An antibody Fv against a YgjP-like metallopeptidase domain protein

Let's begin with the surface the antibody covers. It is a mostly helical patch where aromatic side chains sit among polar and charged ones, and it belongs to our target, a YgjP-like metallopeptidase domain-containing protein from the Parcubacteria group.

Here is the target: MSEIKIILKRVRRSRHLRLSIGADGSVLLTRPFWVSEKAARYFLHTKADWLKAQWQKGRASDDNYFRRGGREDYLRNKEKARALVVPRLDYFNQFYNFKFRRLSIRDQRSRWGSCSRNGGLNFNYRLVFLPPNLADYLIVHELCHLGEFNHSPAFWKLVARTIPDYENRRRLLRKL

And here is the starting Fv: VH: QVQLQESGPGLVAPSQSLSITCTVSGFSLTKYAVNWVRQPPGKGLEWLGMITQRGEADYNSALKSRLSISKDNSKSQVFLKMNSLHTDDTARYYCARFKKGSMDYWGQGTTLTVSS VL: DIVLTQSPASLSASVGETVTITCRASGNIADFLAWYQQKQGKSPQLLVYYADKLADGVPSRFSGSGSGTQYSLKINSLQPDDFGSYYCQHATPNYQTFGGGTKLEIK

In silico complex, binder last:
């Protein structure tokens, strides 16, 4: 419990207390403007058993990493994720000089990112909670789709130009 | 037209510091990284470091403790500073634009002699 | 860190001959290799990038090839202007390196 981050937030248009677990395992409690912080903390205390059950569910599932979070968690972390992704993308792109039309931070439930045929790059906000070397691999992965759309041998050669150990990083990602 | 031009002091005493300026034209320092490379007389090319479009610097690990690379985007200038000069630092110093993993345009270089 | 070993260190050839210079990497560099020409007293000039792509304005008698750890620069029908030094180069995140060079001299 001493390691668990608890975040209390007032939401102007909210009509109820809402409790959720963020993608990083933090506890987010949102409250209406008229609910005091003291009342919200009491509510949190009464939900201790529910919190324990939710953490155990998240750890037991093969795809549990994407089950955490939600709209409020996404909104809280969207700009932090953008602040991570943009500099790393720009750094790696100096080795490729690909052109892309836009970059978006998304709340995807089944994948870390995507690249559209029109040059749109999309990244899951949950990248911000990964180890830096795994986040880098995922960023380079989507960047290289600008050069090779399919996962061909040519695609993996592009990835290997800046991430030569990409196979090890893929293996580590599957263990999450 | 892409151009890079180095300017430096020419002659410097041992233990002093070097400052070389690379002035670029025909491209933006916000779009391309720039490398520094040196060549001692009669020897090969040695990479010193790179400054990224965002202003972060990568350095040759053997020289990192003595090097500083910075830039001023508005003046189109990249700066190389090297402290604690030795006679082994005598070389021709180049700046070069980084594109697609290679150095596609080079300056003409400026010679630094480190001598008492 | 990747080490590039060029061979030969020097080479003598006549105008009209075909020569090959090699660059061996200490690990797989995934065709991420460039070649440079440096004429005496001049700056290096890019010849080849991505192992086999000619830079703009480079004559087609130059060609790059190779994969993995073994790379070559081939010069067909040597011209008088081709004599000088040749360097291979590889860039990785946080580090870049050159081969030791190959000096091409007129026989």
């Amino acid at each position: 419990m001493s390691e668990i981050k608890i975040i209390l937030k007032r939401v102007r248009r909210s009509r109820h207390l809402r409790l959720s677990i963020g993608a990083d395992g933090s506890v987010l409690l949102t409250r209406p403007f008229w609910v005091s912080e003291k009342a919200a903390r009491y509510f949190l205390h009464t939900k201790a058993d529910w919190l324990k059950a939710q953490w155990q569910k998240g750890r037991a599932s093969d795809d549990n990493y994407f089950r955490r979070g939600g709209r409020e968690d996404y909104l809280r972390n969207k700009e932090k994720a953008r602040a991570l992704v943009v500099p790393r993308l720009d750094y790696f792109n100096q080795f490729y000089n690909f052109k892309f039309r836009r970059l978006s931070i998304r709340d995807q439930r089944s994948r870390w990112g995507s690249c559209s045929r029109n040059g749109g790059l999309n990244f899951n906000y949950r990248l911000v909670f990964l180890p830096p070397n795994l986040a880098d691999y995922l960023i380079v992965h989507e960047l290289c789709h600008l050069g090779e759309f399919n996962h061909s041998p040519a695609f993996w050669k592009l990835v290997a130009r800046t991430i030569p150990d990409y196979e090890n990083r893929r293996r580590l990602l599957r263990k999450l | 037209q892409v151009q890079l031009q180095e300017s430096g002091p020419g002659l410097v005493a041992p233990s002093q510091s070097l400052s070389i300026t690379c002035t670029v034209s025909g491209f933006s320092l916000t779009k391309y990284a720039v490398n520094w490379v040196r060549q001692p007389p009669g020897k090969g090319l040695e990479w010193l470091g790179m400054i990224t479009q965002r202003g972060e610097a990568d350095y040759n690990s053997a020289l990192k403790s003595r090097l500083s690379i910075s830039k001023d985007n508005s003046k189109s200038q990249v700066f190389l500073k090297m402290n604690s000069l030795h006679t082994d630092d005598t070389a021709r110093y180049y700046c070069a634009r980084f594109k697609k993993g290679s150095m596609d345009y080079w300056g003409q270089g400026t010679t630094l002699t480190v001598s008492s | 860190d990747i080490v590039l070993t060029q061979s030969p260190a020097s080479l003598s050839a006549s105008v009209g001959e075909t020569v090959t210079i090699t660059c061996r990497a200490s690990g797989n560099i995934a065709d991420f290799l460039a070649w440079y020409q440096q004429k005496q007293g001049k700056s290096p000039q890019l010849l080849v990038y991505y192992a086999d792509k000619l830079a703009d304005g480079v004559p087609s008698r130059f060609s790059g090839s190779g994969s993995g750890t073994q790379y070559s620069l081939k010069i067909n029908s040597l011209q008088p202007d081709d004599f000088g030094s040749y360097y291979c180069q590889h860039a990785t995140p946080n580090y870049q390196t050159f081969g030791g060079g190959t000096k091409l001299e007129i026989k």

Antibody residues carry HC or LC, for heavy or light chain, and are numbered sequentially along each chain. Unprefixed residues are the target's. Every structure and outcome here comes from computation, with nothing measured at the bench.

At the start, CDR-H2 lies along the target helix carrying Pro87, Asp90, Tyr91 and Gln94, while CDR-H3 meets Gln94, Phe95 and Asn97. CDR-L3 rests on the aromatic rings, and CDR-L1 and CDR-L2 reach the region around Arg161. Each variant is built on, and compared with, the best design so far, the incumbent.

Variant 1. Swapping in HC alanine 33 to isoleucine, HC arginine 54 to glutamate, HC aspartate 58 to asparagine and LC threonine 92 to serine gives a much weaker predicted binder. Beforehand, HC Arg54 forms a salt bridge with Asp90, and HC Asp58 hydrogen-bonds to Tyr91. Glutamate would face a like charge, a plausible cost, but the variant cannot be placed reliably enough to check.

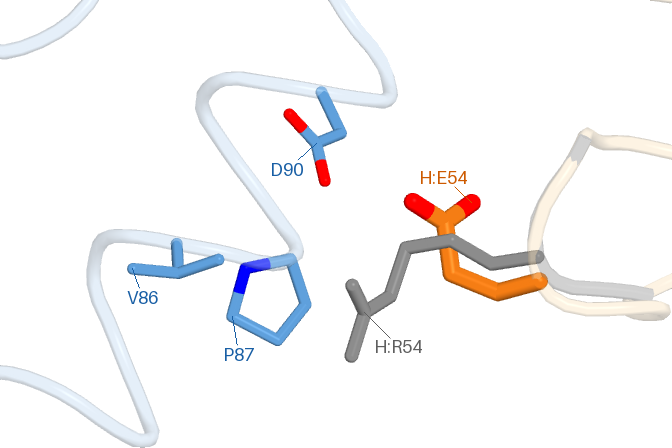
HC arginine 54 to glutamate is overlaid on the earlier pose near Val86, Pro87 and Asp90, with the old side chain gray, the new one orange and target residues blue. Dashes in these pictures mark polar contacts in a single prediction; the discussion ignores those that don't recur across predictions.

Variant 2. Changing HC aspartate 58 to tyrosine, HC phenylalanine 98 to tryptophan, LC tyrosine 50 to arginine and LC asparagine 94 to threonine greatly weakens predicted binding. In the incumbent, HC Phe98 lies against Gln94 and Phe95, and LC Tyr50 against Arg161. No dependable pose emerges, so we can only suspect that tryptophan crowds its neighbors or that the arginines repel.

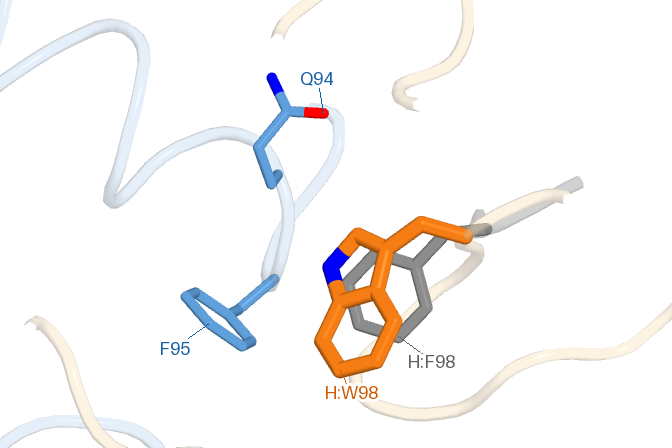
HC phenylalanine 98 to tryptophan appears beside Gln94 and Phe95.

Variant 3. The model suggests that HC threonine 52 to alanine with LC alanine 30 to histidine leaves affinity higher than before. HC Ala52 keeps threonine's contact with Tyr91 but releases Gln94, while LC His30 still meets Ala160. The HC Lys100 backbone now hydrogen-bonds to the backbone of Gln94 instead of to Asn97, and LC Asn94 loses its side-chain bond to Tyr91. Perhaps the smaller residue lets the loops resettle. Both substitutions enter the new incumbent.

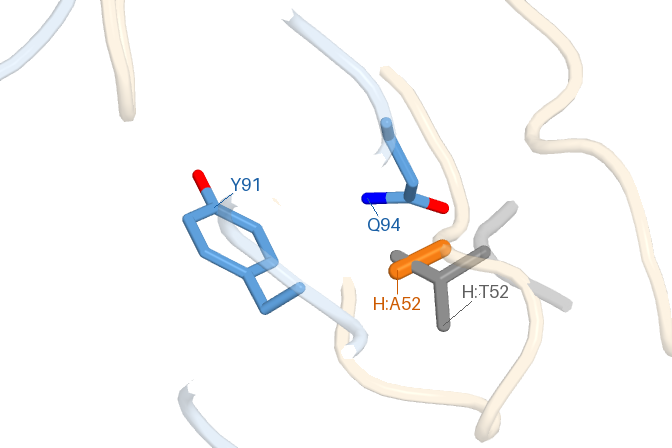
HC threonine 52 to alanine appears with Tyr91 and Gln94.

Variant 4. The substitutions HC glutamine 53 to glutamate, LC alanine 91 to leucine, LC threonine 92 to serine and LC proline 93 to alanine severely compromise predicted affinity. LC Pro93 normally nestles against Tyr91, Phe92, Phe95 and Thr162. Losing its ring may cost CDR-L3 both rigidity and nonpolar surface, though we have no trustworthy pose to inspect.

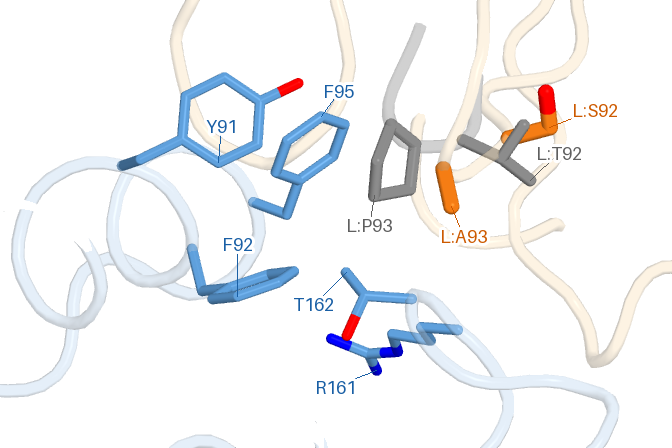
LC proline 93 to alanine and LC threonine 92 to serine are overlaid on the earlier pose near Tyr91, Phe92, Phe95, Arg161 and Thr162.

Variant 5. Swapping in HC alanine 33 to serine, HC aspartate 58 to phenylalanine, HC phenylalanine 98 to threonine and LC proline 93 to leucine is expected to leave a far weaker binder. This removes a carboxylate that bonds to Tyr91 and the rings through which CDR-H3 and CDR-L3 meet Phe95. Any of these could matter, and the new arrangement is uncertain.

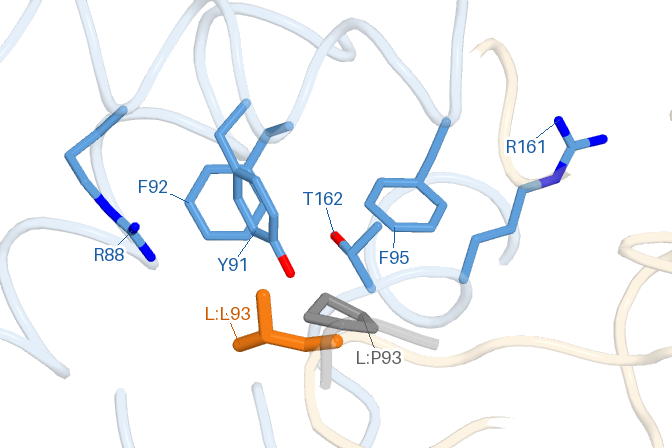
LC proline 93 to leucine is shown with Arg88, Tyr91, Phe92, Phe95, Arg161 and Thr162.

Variant 6. Changing HC glutamate 56 to phenylalanine, LC alanine 91 to glutamate and LC proline 93 to alanine sharply weakens modelled binding. HC Phe56 gains contacts with Val86, Pro87 and Asp90, but HC Arg54 loses Pro87 and its salt bridge. LC Ala93 keeps proline's partners, and LC Glu91, like the alanine, only grazes Phe95 and Arg161. The new ring may displace its neighbor, or the new charge may be poorly accommodated.

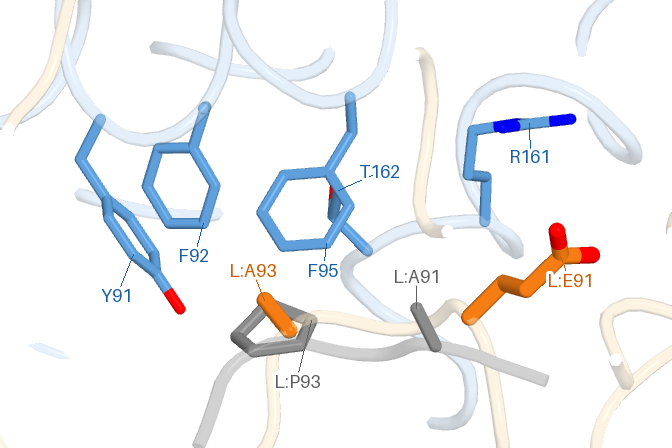
LC proline 93 to alanine and LC alanine 91 to glutamate appear with Tyr91, Phe92, Phe95, Arg161 and Thr162.

Variant 7. The model suggests that HC aspartate 58 to glutamate, HC glycine 101 to proline and LC phenylalanine 32 to leucine leave affinity far lower. Leucine replaces a ring that rests on Phe95 and Arg161, and proline restricts the CDR-H3 backbone near Gln94. Without a reliable structure, both remain only candidate causes.

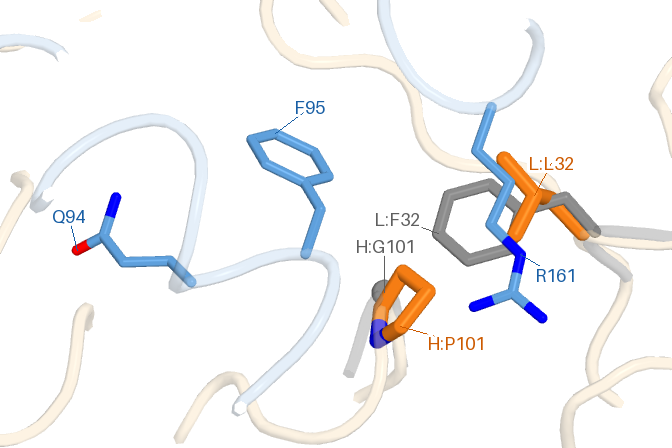
LC phenylalanine 32 to leucine and HC glycine 101 to proline are overlaid on the earlier pose near Gln94, Phe95 and Arg161.

Variant 8. The substitutions HC alanine 52 to aspartate, HC glycine 101 to tyrosine, LC phenylalanine 32 to leucine and LC tyrosine 50 to phenylalanine badly compromise computed affinity. LC Tyr50 hydrogen-bonds to Arg161 in the incumbent, and phenylalanine lacks the hydroxyl. HC Asp52 would also put charge against Tyr91. Either might hurt, but the prediction settles on no clear pose.

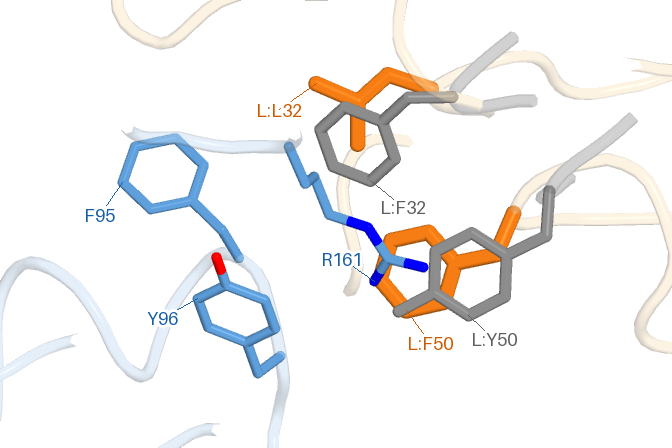
LC tyrosine 50 to phenylalanine and LC phenylalanine 32 to leucine are shown with Phe95, Tyr96 and Arg161.

Variant 9. Swapping in HC alanine 33 to glycine and LC alanine 91 to glutamine yields a much weaker predicted binder. Both positions merely brush the target, before and after. Yet HC Asp58 stops packing against Tyr91 and LC Asn94 loses its backbone bond to it, although HC Gln53 gains a bond to the Asp90 backbone. The bulkier LC Gln91 may disturb CDR-L3.

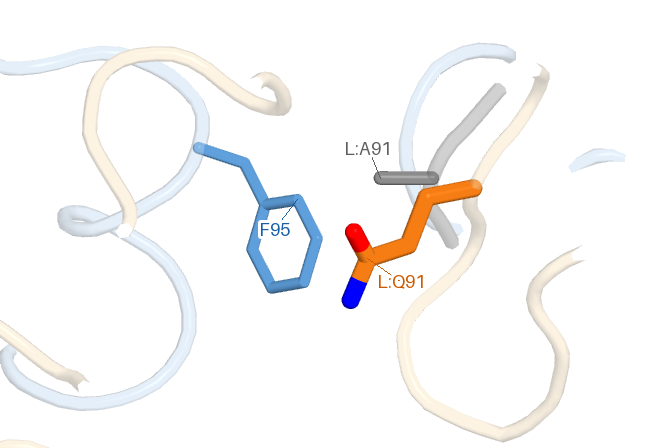
LC alanine 91 to glutamine appears beside Phe95.

Variant 10. Changing HC alanine 52 to glycine, HC aspartate 58 to glutamate, LC alanine 91 to leucine and LC asparagine 94 to tyrosine weakens predicted binding. LC Tyr94 reaches Pro164 and hydrogen-bonds to Arg169. Meanwhile Tyr91 loses the hydrogen bonds it had with HC Asp58 and LC Asn94, and its contact with HC Ala52. The new reach apparently fails to repay those losses.

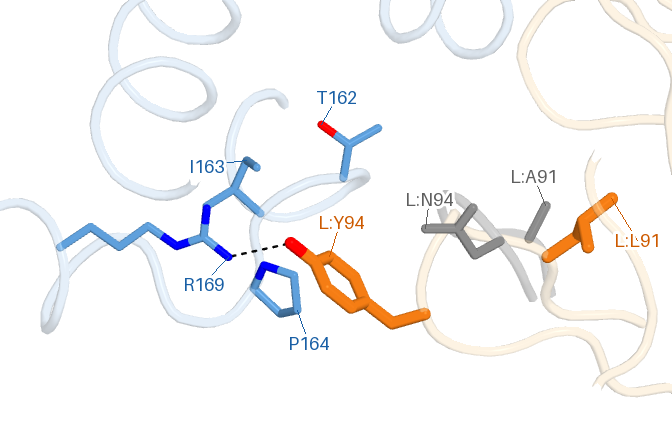
LC asparagine 94 to tyrosine and LC alanine 91 to leucine appear with Thr162, Ile163, Pro164 and Arg169, the old binder overlaid on the new pose.

Variant 11. The model suggests that HC arginine 54 to lysine, LC alanine 91 to threonine and LC threonine 92 to serine leave affinity much lower. Lysine could still pair with Asp90, and the old LC residues only skim Phe95 and Arg161. No convincing pose results, and the earlier contacts do not explain so large a drop.

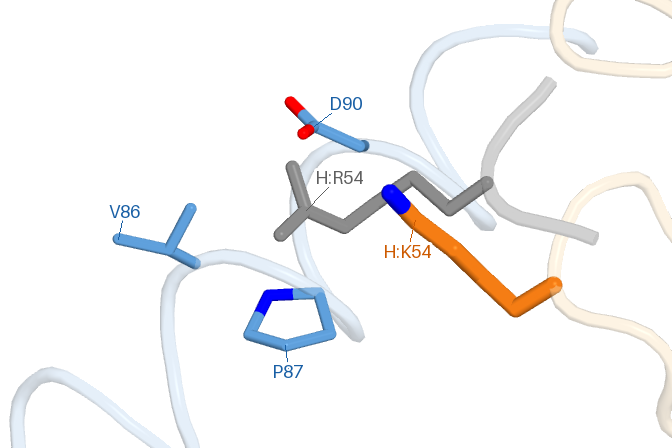
HC arginine 54 to lysine is overlaid on the earlier pose near Val86, Pro87 and Asp90.

Variant 12. The substitutions HC tyrosine 32 to histidine and HC alanine 33 to glycine compromise predicted affinity. HC His32 grazes Gln94, where tyrosine had no lasting contact, and HC Gly33 gains a backbone hydrogen bond to it. Across the interface, however, LC Tyr50 loses its bond to Arg161, which may outweigh the gain.

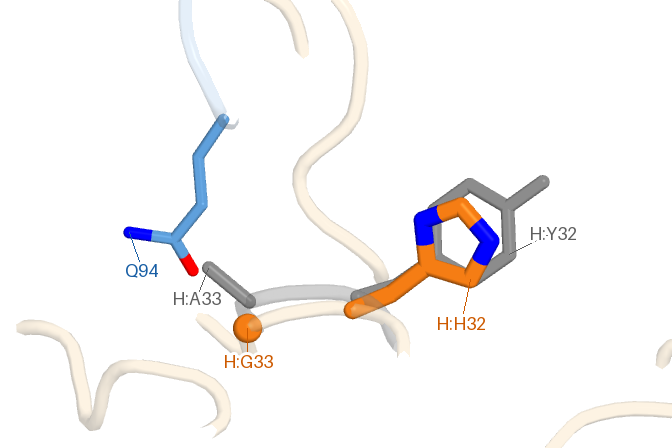
HC alanine 33 to glycine and HC tyrosine 32 to histidine are shown beside Gln94.

Variant 13. Swapping in HC tyrosine 32 to aspartate and HC aspartate 58 to glutamine is expected to leave a weaker binder. HC position 32 still has no steady partner. HC Gln58 touches Tyr91 without aspartate's hydrogen bond, and the backbone bond to Tyr91 shifts from LC Asn94 to LC Pro93. LC Tyr50 again loses its bond to Arg161. Glutamine may be too long to reproduce aspartate's geometry.

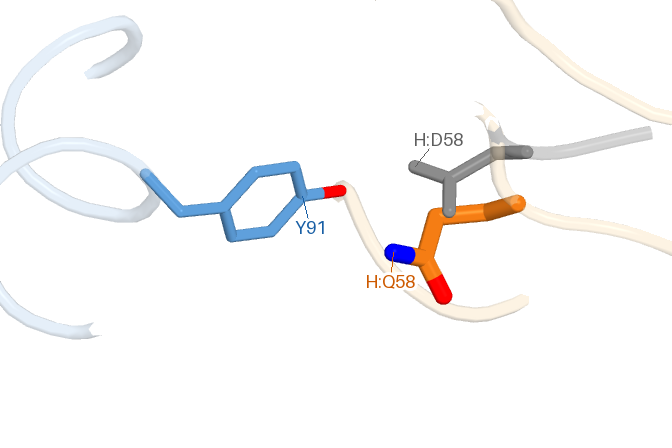
HC aspartate 58 to glutamine appears beside Tyr91.

Variant 14. Changing HC alanine 33 to glycine, HC glutamate 56 to leucine and LC phenylalanine 32 to methionine strengthens predicted binding. HC Gly33 bonds to Gln94 through its backbone, and HC Leu56 brushes Arg88 from a previously unengaged position. LC Met32 keeps Phe95 and Arg161, perhaps because a flexible, unbranched chain can follow both. HC Gln53 also gains contact with Asp90, and HC Lys99 with Asn97. The glycine has appeared in losing variants, so we credit the combination, which becomes the incumbent.

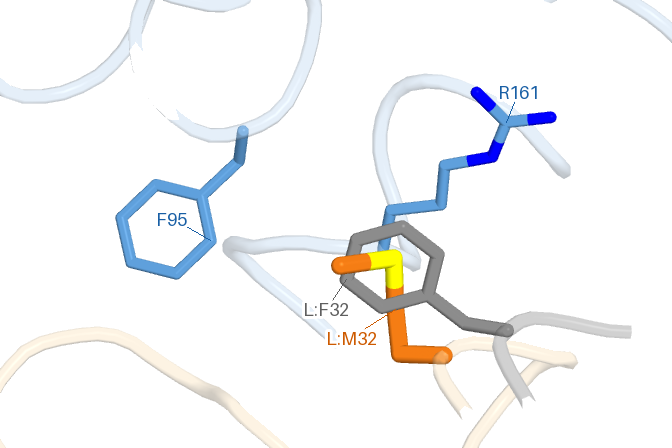
LC phenylalanine 32 to methionine is shown with Phe95 and Arg161.

Variant 15. The model suggests that HC glutamine 53 to proline, HC arginine 54 to tyrosine, LC threonine 92 to alanine and LC asparagine 94 to glycine leave affinity higher. HC Tyr54 gives up the salt bridge but covers Val86 as well as Pro87 and Asp90. HC Pro53 trades Asp90 for Gln94, and HC Met50 now meets Tyr91 and Gln94. LC Ala92 still grazes Phe95, and LC Gly94 keeps the backbone bond to Tyr91. Broader packing along the helix plausibly compensates for the lost charge pair. All four substitutions are kept.

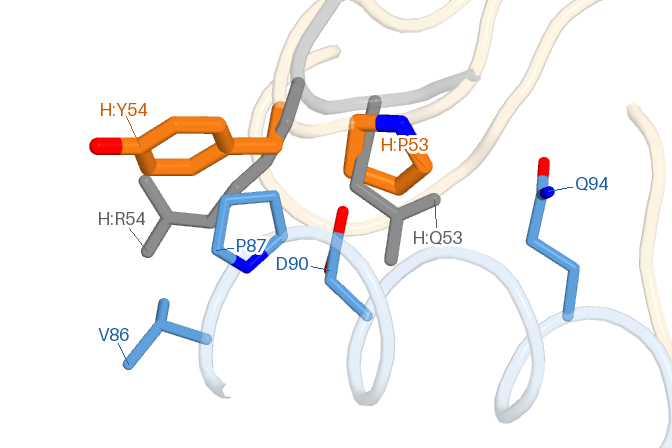
HC arginine 54 to tyrosine and HC glutamine 53 to proline appear with Val86, Pro87, Asp90 and Gln94.

The best design overall combines variants 3, 14 and 15. It has a confidently modelled interface and is predicted to bind far better than the start.

Here is its sequence: VH: QVQLQESGPGLVAPSQSLSITCTVSGFSLTKYGVNWVRQPPGKGLEWLGMIAPYGLADYNSALKSRLSISKDNSKSQVFLKMNSLHTDDTARYYCARFKKGSMDYWGQGTTLTVSS VL: DIVLTQSPASLSASVGETVTITCRASGNIHDMLAWYQQKQGKSPQLLVYYADKLADGVPSRFSGSGSGTQYSLKINSLQPDDFGSYYCQHAAPGYQTFGGGTKLEIK

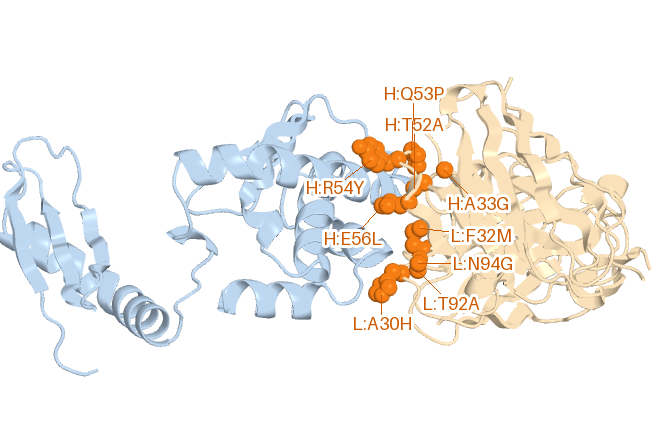
The whole final complex shows the target in pale blue and the binder in pale orange, with side chains that differ from the start as orange spheres.

So what does this target want? No substitution is tested alone, so we are reading patterns. The predictions favor enclosing Tyr91 and Phe95, with proline at LC 93, phenylalanine at HC 98, a small alanine at HC 52 and methionine or phenylalanine at LC 32. They favor hydrogen bonds to Tyr91 from a short aspartate at HC 58 and from the LC 94 backbone, which needs no side chain for the job. Around that core, they favor CDR-H3 backbone bonds to Gln94, tyrosine at LC 50 against Arg161, and proline, tyrosine and leucine at HC 53, 54 and 56 along the helix.

They disfavor enlarging LC Ala91, replacing HC Asp58 or LC Pro93, and, on thinner evidence, altering HC Tyr32, HC Phe98 or HC Gly101 or putting leucine at LC 32. Above all, the predictions favor adding contacts at the rim while keeping the hold on Tyr91 and Phe95.